The surface this antibody covers is a patchwork of helix and loop. It takes in the target's N-terminus, an acidic helix end with the loop that follows it, and a stretch near the C-terminus. The target is a phosphopantetheine attachment site sequence from Fontibacillus, possibly one domain of a larger protein. All the structures and binding outcomes here come from computation, and none has been measured.

The target sequence: MSDINKFMSILKIIMETESINFLLDNPEVDLREHGLTSIKFIQLSTLIEEAYGIVFSDLDLLFDSFCSVSKIMTMLSKYEVILN

The starting antibody Fv: VH: QVQLQQSDAELVKPGASVKISCKASGYTFTSYFMHWVKQKPEQGLEWIGYIAPGDGRIKYNEKFKGKATLTADKSSSTAYMQLNSLTSEDSAVYFCKMAGGVYWGQGTTLTVSS VL: DIVMTQSQKFMSTSLGNRVSVTCKASQNVLSNVAWFQQKPGQSPKTLIYSASKRASGVPDRFTGSGSGTDFTLTINNVQSEDLAEYFCQQYFTSPLTFGGGTKLEIK

Folding the sequences together gives this model.
């Protein structure tokens, strides 16, 4: 089991859902349509930074860049964090 | 190529302070936490804390609050750890380590001797 | 604090053998465990992260397994250069904590 379980736990907390597998199985789904607000985006990005020891630059820390699982995975790969 | 270059070994007297440096190169210094680790031959490895040079976040292991002070200089890509009120228990090798990667500094040996 | 326990401080083996180094966490840490190799006089080197993922450049004879509280580093086909001390570490929660280490001797 890899870093993806830590990410799943964070996403469950932020999205307040036990149906996280749907979002992981459909990584292009817009999280904003599933309850991700701008406040929750800030909380999500902060939890991710703490979990993986990274600091998102101001240029990367954009709501639109975190609004789907696929976008979050792309962002994490930019910081050499691989979820699998 | 990522490199973490630490300052030279220190021999100091009890009660003094020392500041150990860790100069980073080969990656974006502000994108990752920098961890500090203490190693004594008979006591293994202890996590001291981290600093996030990108935004100034710092977290200490409670055991090292008041003993260690972590700082960073973004312009020189250098992290620092100051150790205060040194005793023989502080004699150890100290490492910096980049978060999210596999890279460790070479270690700085601190000897506190009367 | 999460205590990481490596119950064997010393292990001895012969070239070509298989050895397993164990590590037990006092609480569930999911898969947030790393393994380090430290050769005499050197800094630690990361072997395994996320319990089972090999770091870049680490030979495939090193494998990690386990989740939750019980973790194992397995070294297959032990080589002379594997003479080292091996540490587990949890990074699930602060403070980050290390196992006490297991020294591998090769006869």
């Amino acid at each position: 089991m890899s870093d993806i379980n830590k990410f799943m736990s964070i996403l469950k907390i932020i999205m307040e859902t036990e149906s996280i597998n749907f979002l992981l199985d459909n990584p292009e789904v817009d999280l904003r349509e599933h309850g991700l607000t701008s406040i929750k985006f800030i909380q999500l990005s902060t939890l991710i930074e703490e979990a993986y020891g990274i600091v998102f630059s101001d240029l990367d820390l954009l709501f639109d860049s975190f609004c789907s699982v696929s976008k979050i995975m792309t962002m994490l790969s930019k910081y050499e964090v691989i979820l699998n | 190529q990522v490199q973490l270059q630490q300052s030279d070994a220190e021999l100091v007297k009890p009660g003094a302070s020392v500041k150990i440096s860790c100069k980073a190169s080969g990656y974006t210094f502000t994108s990752y936490f920098m961890h500090w680790v203490k190693q004594k031959p008979e006591q293994g490895l202890e996590w001291i804390g981290y600093i996030a040079p990108g935004d100034g976040r710092i977290k200490y292991n409670e055991k090292f609050k008041g003993k260690a002070t972590l700082t960073a200089d973004k312009s020189s890509s250098t992290a620092y750890m100051q150790l205060n009120s040194l005793t023989s228990e502080d004699s150890a090798v100290y490492f910096c380590k980049m978060a999210g990667g596999v890279y460790w500094g070479q270690g700085t040996t601190l000897t506190v001797s009367s | 604090d999460i205590v990481m326990t490596q119950s064997q401080k010393f292990m001895s083996t012969s070239l070509g053998n298989r050895v397993s180094v164990t590590c037990k966490a006092s609480q569930n840490v999911l898969s947030n465990v790393a393994w380090f190799q430290q050769k005499p006089g050197q800094s630690p080197k990361t072997l395994i992260y996320s319990a089972s993922k090999r770091a870049s450049g680490v030979p495939d004879r090193f494998t990690g397994s386990g989740s939750g509280t019980d973790f194992t580093l397995t070294i297959n086909n032990v080589q002379s250069e594997d003479l080292a001390e091996y540490f587990c570490q949890q990074y699930f929660t602060s403070p980050l904590t290390f196992g006490g280490g297991t020294k591998l001797e090769i006869k």

HC and LC mark the binder's heavy and light chains, each numbered sequentially rather than by an antibody convention. Every round mutates the running best, initially the starting design.

Round 1 combines HC F33Y, HC A99Y, LC N32Y and LC K53Y. HC Phe33 in CDR-H1 lies against target Glu50, Gly53 and Val55, and HC Ala99 in CDR-H3 meets Gly53. LC Asn32 and Lys53 touch target Lys6 and Ser2, respectively. The variant is predicted to perform far worse than the running best. It has no reliable bound structure, and although the extra bulk may crowd the interface, no single tyrosine can be blamed.

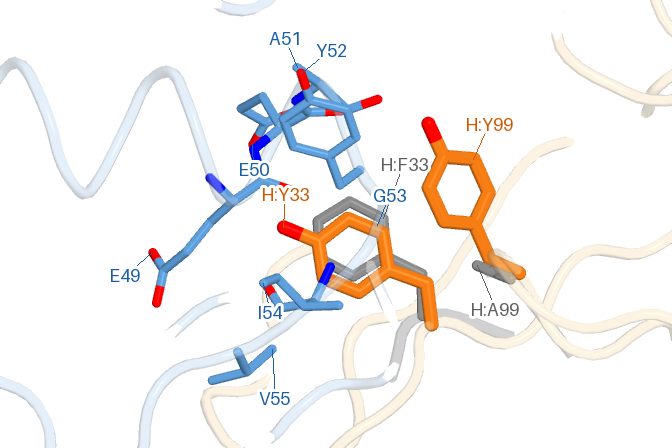
HC F33Y and A99Y, overlaid on the earlier pose near target Glu50, Gly53 and Val55, with old side chains gray, new ones orange and target residues blue. Throughout, dashed lines are the polar contacts of just the one model drawn; the description keeps to bonds found in a majority of the models.

Round 2 pairs HC Y32L with LC F92L. HC Tyr32 rests on target Ile54 and Tyr79 and hydrogen bonds to the latter's backbone, while LC Phe92 in CDR-L3 only grazes target Lys6. This variant is modelled as a much weaker binder, with no dependable pose. Leucine has neither a flat ring nor a hydroxyl, so the loss of Tyr32 is a plausible cause.

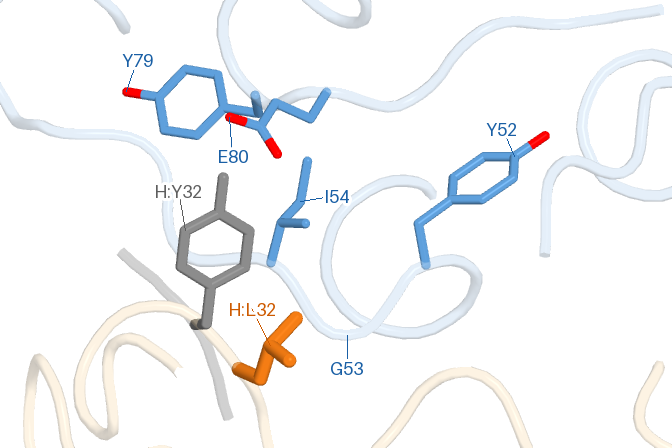
HC Y32L beside target Ile54, Tyr79 and Glu80.

Round 3 tries HC R57Y alone. This CDR-H2 arginine lies along target Glu49 and forms salt bridges with both Glu49 and Glu50. The mutation is predicted to weaken binding sharply, and the complex becomes uncertain. The likely reason is that neutral tyrosine cannot balance two neighboring carboxylates.

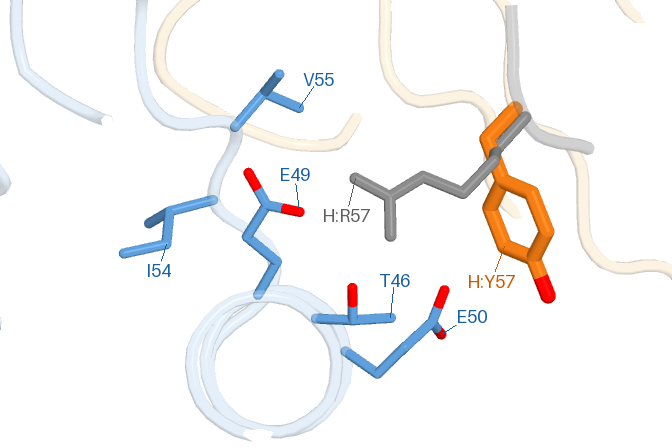
HC R57Y, overlaid on the earlier pose near target Glu49 and Glu50.

Round 4 brings HC A99H and G100N to CDR-H3, where Ala99 touches target Gly53 and Gly100 brushes target Tyr52. The pair appears beneficial to predicted binding and becomes the running best. His99 reaches both Tyr52 and Gly53, while Asn100 still makes only glancing contact. The histidine ring may fill space that alanine leaves open, though the mutations are not tested separately.

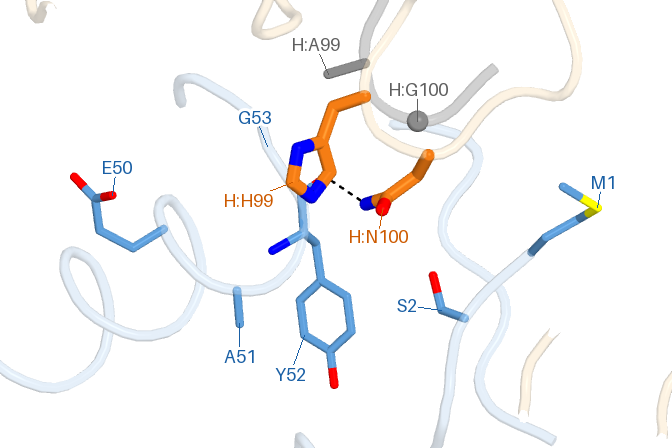
HC A99H and G100N near target Tyr52 and Gly53.

Round 5 makes HC H99Q and LC A55W. HC His99 sits against target Tyr52 and Gly53, and LC Ala55 in CDR-L2 has no regular contact. Together they yield a far looser binder in the model. Gln99 only skims Tyr52, and Trp55 finds no partner. Lost packing may be responsible, or the large tryptophan may disturb the antibody itself.

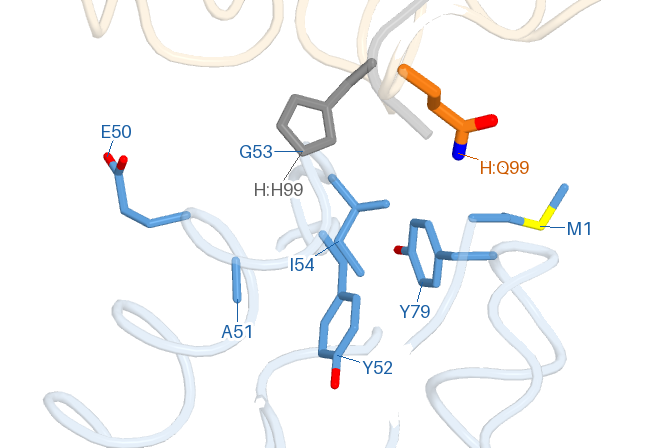
HC H99Q near target Tyr52 and Gly53.

Round 6 tests LC T93S, at a CDR-L3 position with no lasting hold on the target. Predicted binding is steady, and the running best stays. Serine makes no contact either, so threonine's methyl group probably contributes little.

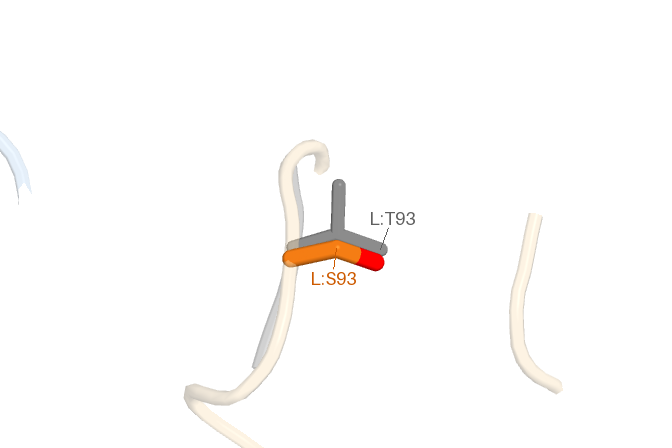
LC T93S, with no target residue close enough to draw.

Round 7 joins HC Y50P with HC V102I. Tyr50 in CDR-H2 hydrogen bonds to target Glu50, while Val102 in CDR-H3 has no stable contact. The variant is predicted to perform worse than the running best. Neither new residue engages the target, and HC Phe33 also loses its packing on Glu50. Proline cannot donate a hydrogen bond and constrains the backbone, making it the likelier culprit.

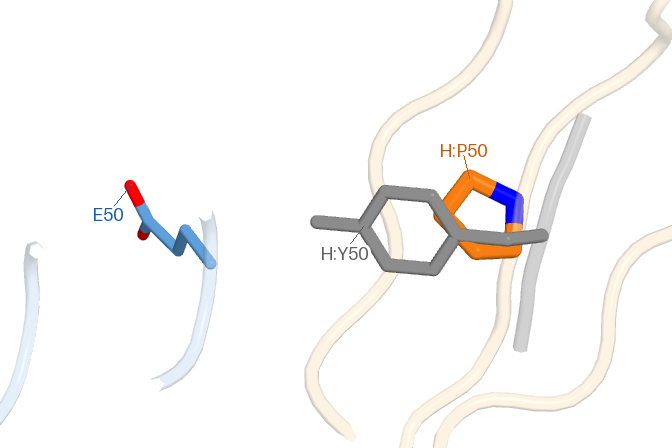
HC Y50P near target Glu50.

Round 8 is HC D55G, which removes a CDR-H2 negative charge sitting close to the equally negative target Glu49. The variant is computed to be a far weaker binder, without a trustworthy pose. The contacts do not explain this, since easing repulsion ought to help. Perhaps aspartate supports the loop's shape, or glycine makes it too flexible.

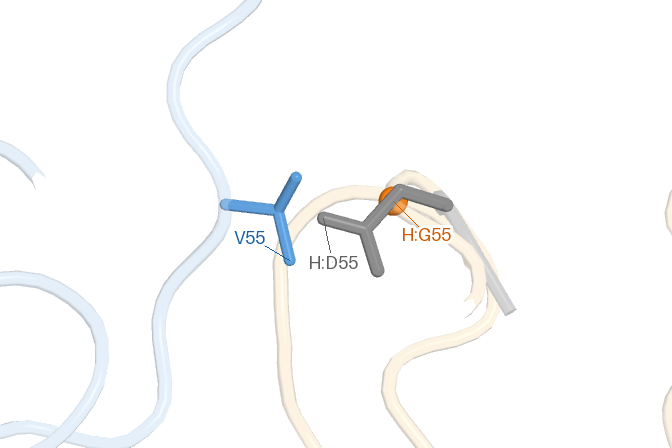
HC D55G near target Val55.

Round 9 combines HC F33Y, HC D55T, LC S31D and LC S50G. HC Phe33 covers target Glu50, Gly53 and Val55, and HC Asp55 neighbors Glu49. Both LC serines lightly touch target Asp3, with Ser50 also brushing Ser2. The set greatly weakens predicted binding and leaves the pose unresolved. Losing Asp55 again could be enough, but LC Asp31 might also repel Asp3.

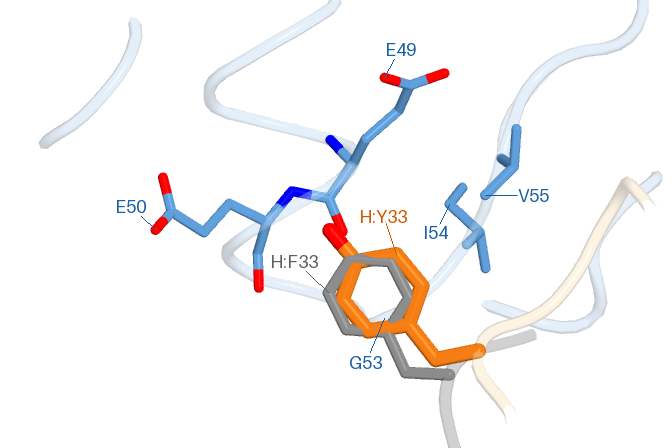
HC F33Y beside target Glu50, Gly53 and Val55.

Round 10 moves into the framework with LC Y49R, replacing a tyrosine that leans on target Met1. The mutation appears highly detrimental to predicted binding, and no convincing complex emerges. A flexible, charged arginine is probably a poor substitute for an aromatic face against methionine.

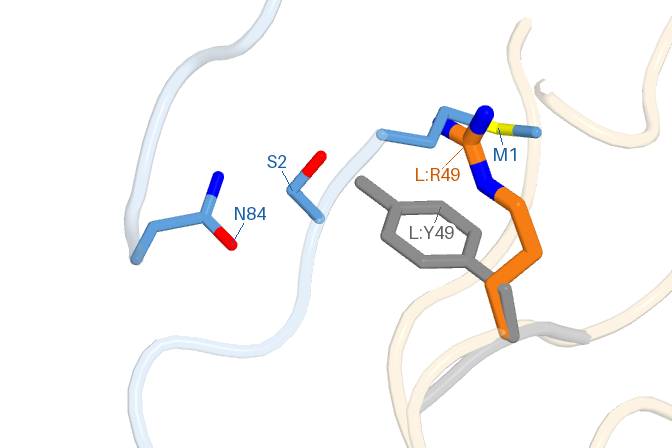
LC Y49R, overlaid on the earlier pose near target Met1, Ser2 and Asn84.

Round 11 tries LC P95S, at a CDR-L3 proline that makes no consistent target contact. It yields a much tighter binder in the model and is carried forward. Ser95 stays off the target too, but its neighbor LC Ser94 gains a hydrogen bond to target Glu50. Removing proline's constraint may let the loop settle into a better position.

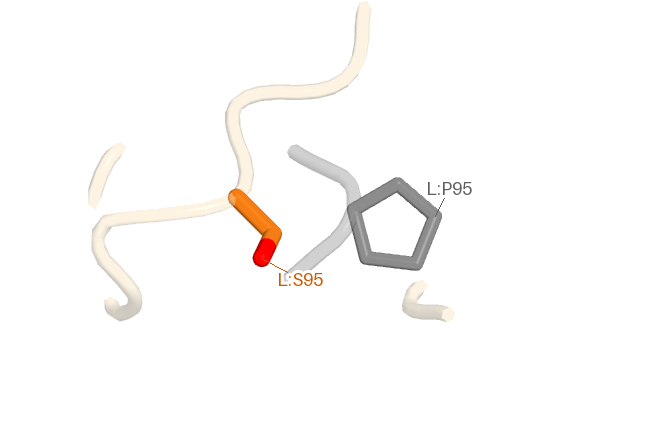
LC P95S, with no target residue within drawing range.

Round 12 makes LC S31N in CDR-L1, where the serine now has no persistent contact. Predicted binding holds level, so the mutation is not kept. Asn31 touches target Ser2, and LC Asn32 gains a hydrogen bond to target Asp3. Such polar contacts may simply replace equally good ones with water.

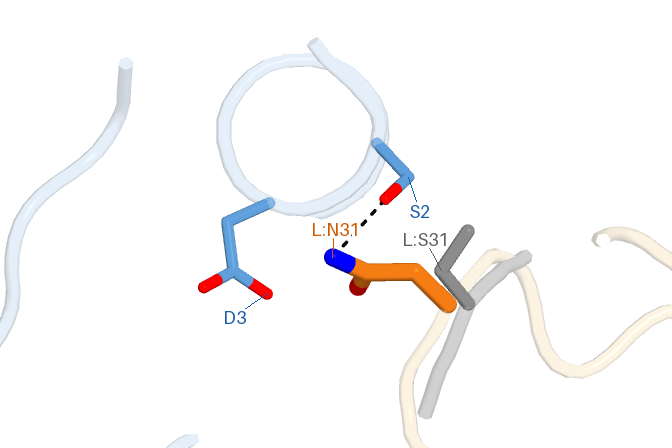
LC S31N near target Ser2 and Asp3.

Round 13 combines HC G101Y, HC V102N, LC K53Y and LC Y91D. The first three positions have no regular contact in the running best, while LC Tyr91 hydrogen bonds to target Lys6 through its backbone. The variant is predicted to perform better, and all four mutations are kept.

HC Tyr101 packs against target Glu80 and hydrogen bonds to its side chain and backbone. LC Tyr53 rests on target Met1 and hydrogen bonds to Asn84. LC Asp91 keeps the Lys6 bond, and HC Asn102 remains unengaged. Elsewhere, HC Asn100 bonds to the target Tyr52 backbone as HC His99 leaves that residue. The LC Ser31 backbone bonds to target Asp3, and LC Ser94 switches from target Glu50's side chain to its backbone. The two tyrosines plausibly help by widening the interface, but credit belongs to the set.

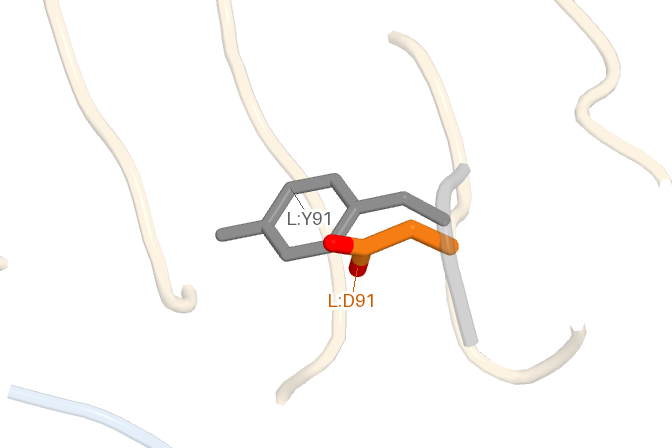
LC Y91D, with no target residue near enough to show.

Round 14 makes LC D91Y and S94Y in CDR-L3. The Asp91 backbone bonds to target Lys6, and Ser94 bonds to the backbone of target Glu50. This variant is modelled as a much weaker binder. Both bonds survive and HC His99 regains target Tyr52, but LC Leu30 loses its packing on target Asn5 and Lys6, and LC Ser31 loses its Asp3 bond. Earlier designs accommodate Tyr91, so Tyr94 or the two rings together may be displacing CDR-L1.

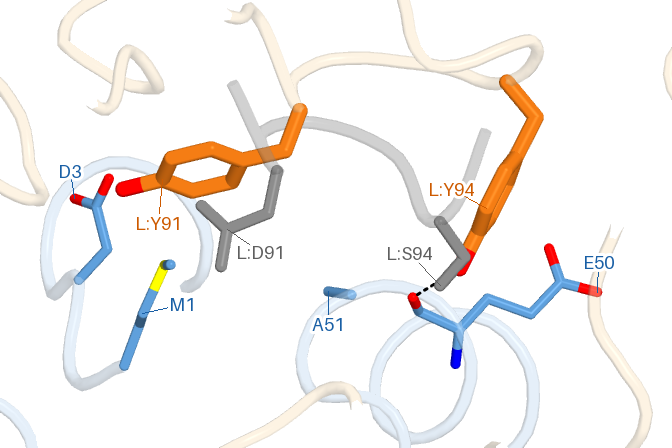
LC D91Y and S94Y near target Met1, Asp3, Glu50 and Ala51.

Round 15 tests HC Y32W, replacing the tyrosine that packs on target Ile54 and Tyr79 and bonds to the Tyr79 backbone. The mutation weakens predicted binding. Tryptophan keeps the packing and adds target Glu80, and HC His99 again meets target Tyr52, but the hydrogen bond disappears. As with leucine in round 2, the missing hydroxyl may matter, and extra surface does not seem to compensate.

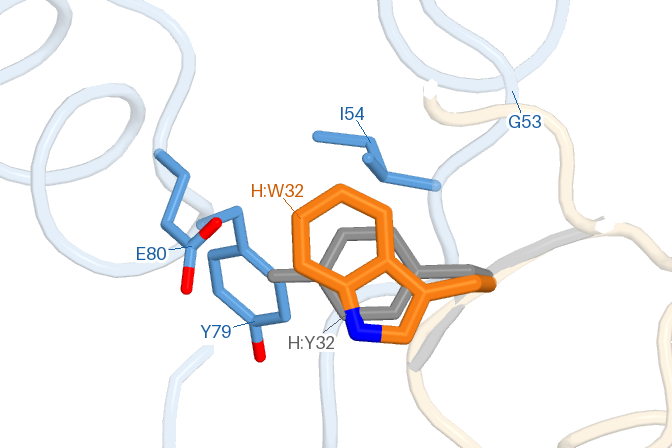
HC Y32W beside target Ile54, Tyr79 and Glu80.

Round 16 combines HC Y32W, HC Y50H, HC R57F and LC Y49V. HC Tyr32 holds target Ile54 and Tyr79, HC Tyr50 bonds to Glu50, HC Arg57 pairs with Glu49 and Glu50, and LC Tyr49 touches Met1. The combination appears strongly detrimental to predicted binding, giving no credible pose. That fits earlier losses at these positions, though their shares cannot be separated.

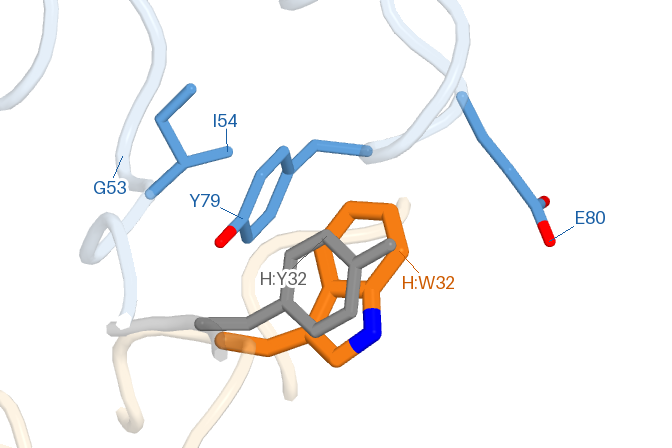
HC Y32W, overlaid on the earlier pose near target Ile54, Tyr79 and Glu80.

Round 17 makes HC F33L with LC L30F, N32K and S50I. HC Phe33 now spans target Glu50, Gly53, Ile54 and Val55. LC Leu30 packs on target Asn5 and Lys6, LC Asn32 touches and hydrogen bonds to Lys6, and LC Ser50 bonds to the target Met1 backbone. These mutations yield a far looser binder in the model, with no settled placement. Lys32 could repel Lys6 and Leu33 may cover less of the loop, but neither idea is tested alone.

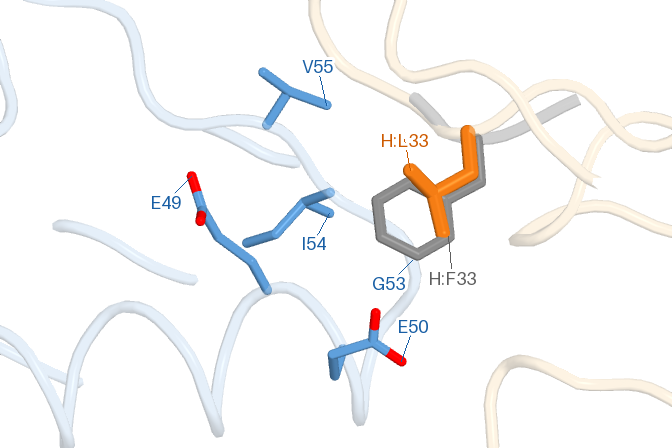
HC F33L near target Glu50, Gly53, Ile54 and Val55.

The overall best is the round 13 design, carrying HC A99H, G100N, G101Y and V102N with LC K53Y, Y91D and P95S. It is predicted to bind far better than the start, with a confidently modelled interface.

Its sequence: VH: QVQLQQSDAELVKPGASVKISCKASGYTFTSYFMHWVKQKPEQGLEWIGYIAPGDGRIKYNEKFKGKATLTADKSSSTAYMQLNSLTSEDSAVYFCKMHNYNYWGQGTTLTVSS VL: DIVMTQSQKFMSTSLGNRVSVTCKASQNVLSNVAWFQQKPGQSPKTLIYSASYRASGVPDRFTGSGSGTDFTLTINNVQSEDLAEYFCQQDFTSSLTFGGGTKLEIK

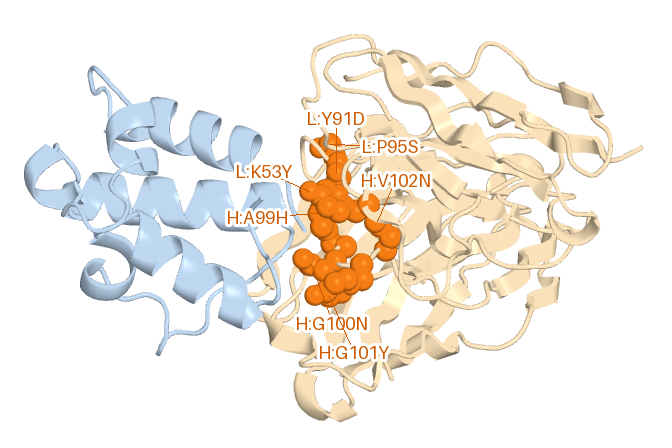
The final complex, with the target pale blue, the binder pale orange and side chains that differ from the start as orange spheres.

So what does this target want? At its acidic helix end, the predictions favor a positive charge and hydrogen bond donors: HC Arg57 for target Glu49 and Glu50, with HC Tyr50 and LC Ser94 also holding Glu50. Along the following loop and at target Tyr79, they favor aromatic rings, with tyrosine at HC 32 and phenylalanine at HC 33, although the latter is never changed alone. Backbone hydrogen bonds from HC Ser31 and Phe33 to target Val55 and Gly53 accompany that packing. HC His99 and Asn100 meet target Gly53 and Tyr52, and HC Tyr101 extends the interface to Glu80.

At the target's N-terminus, the favored design places LC Tyr49 and Tyr53 against Met1 and surrounds Lys6 with LC Leu30, Asn32, Asp91 and Phe92. The predictions also prefer serine to proline at LC 95, apparently for its effect on the loop.

They argue against trading HC Arg57 for an aromatic residue, replacing HC Tyr32, putting a positive charge at LC 49, or placing tyrosines at both LC 91 and 94. They also favor keeping HC Asp55, however awkward its charge looks beside target Glu49.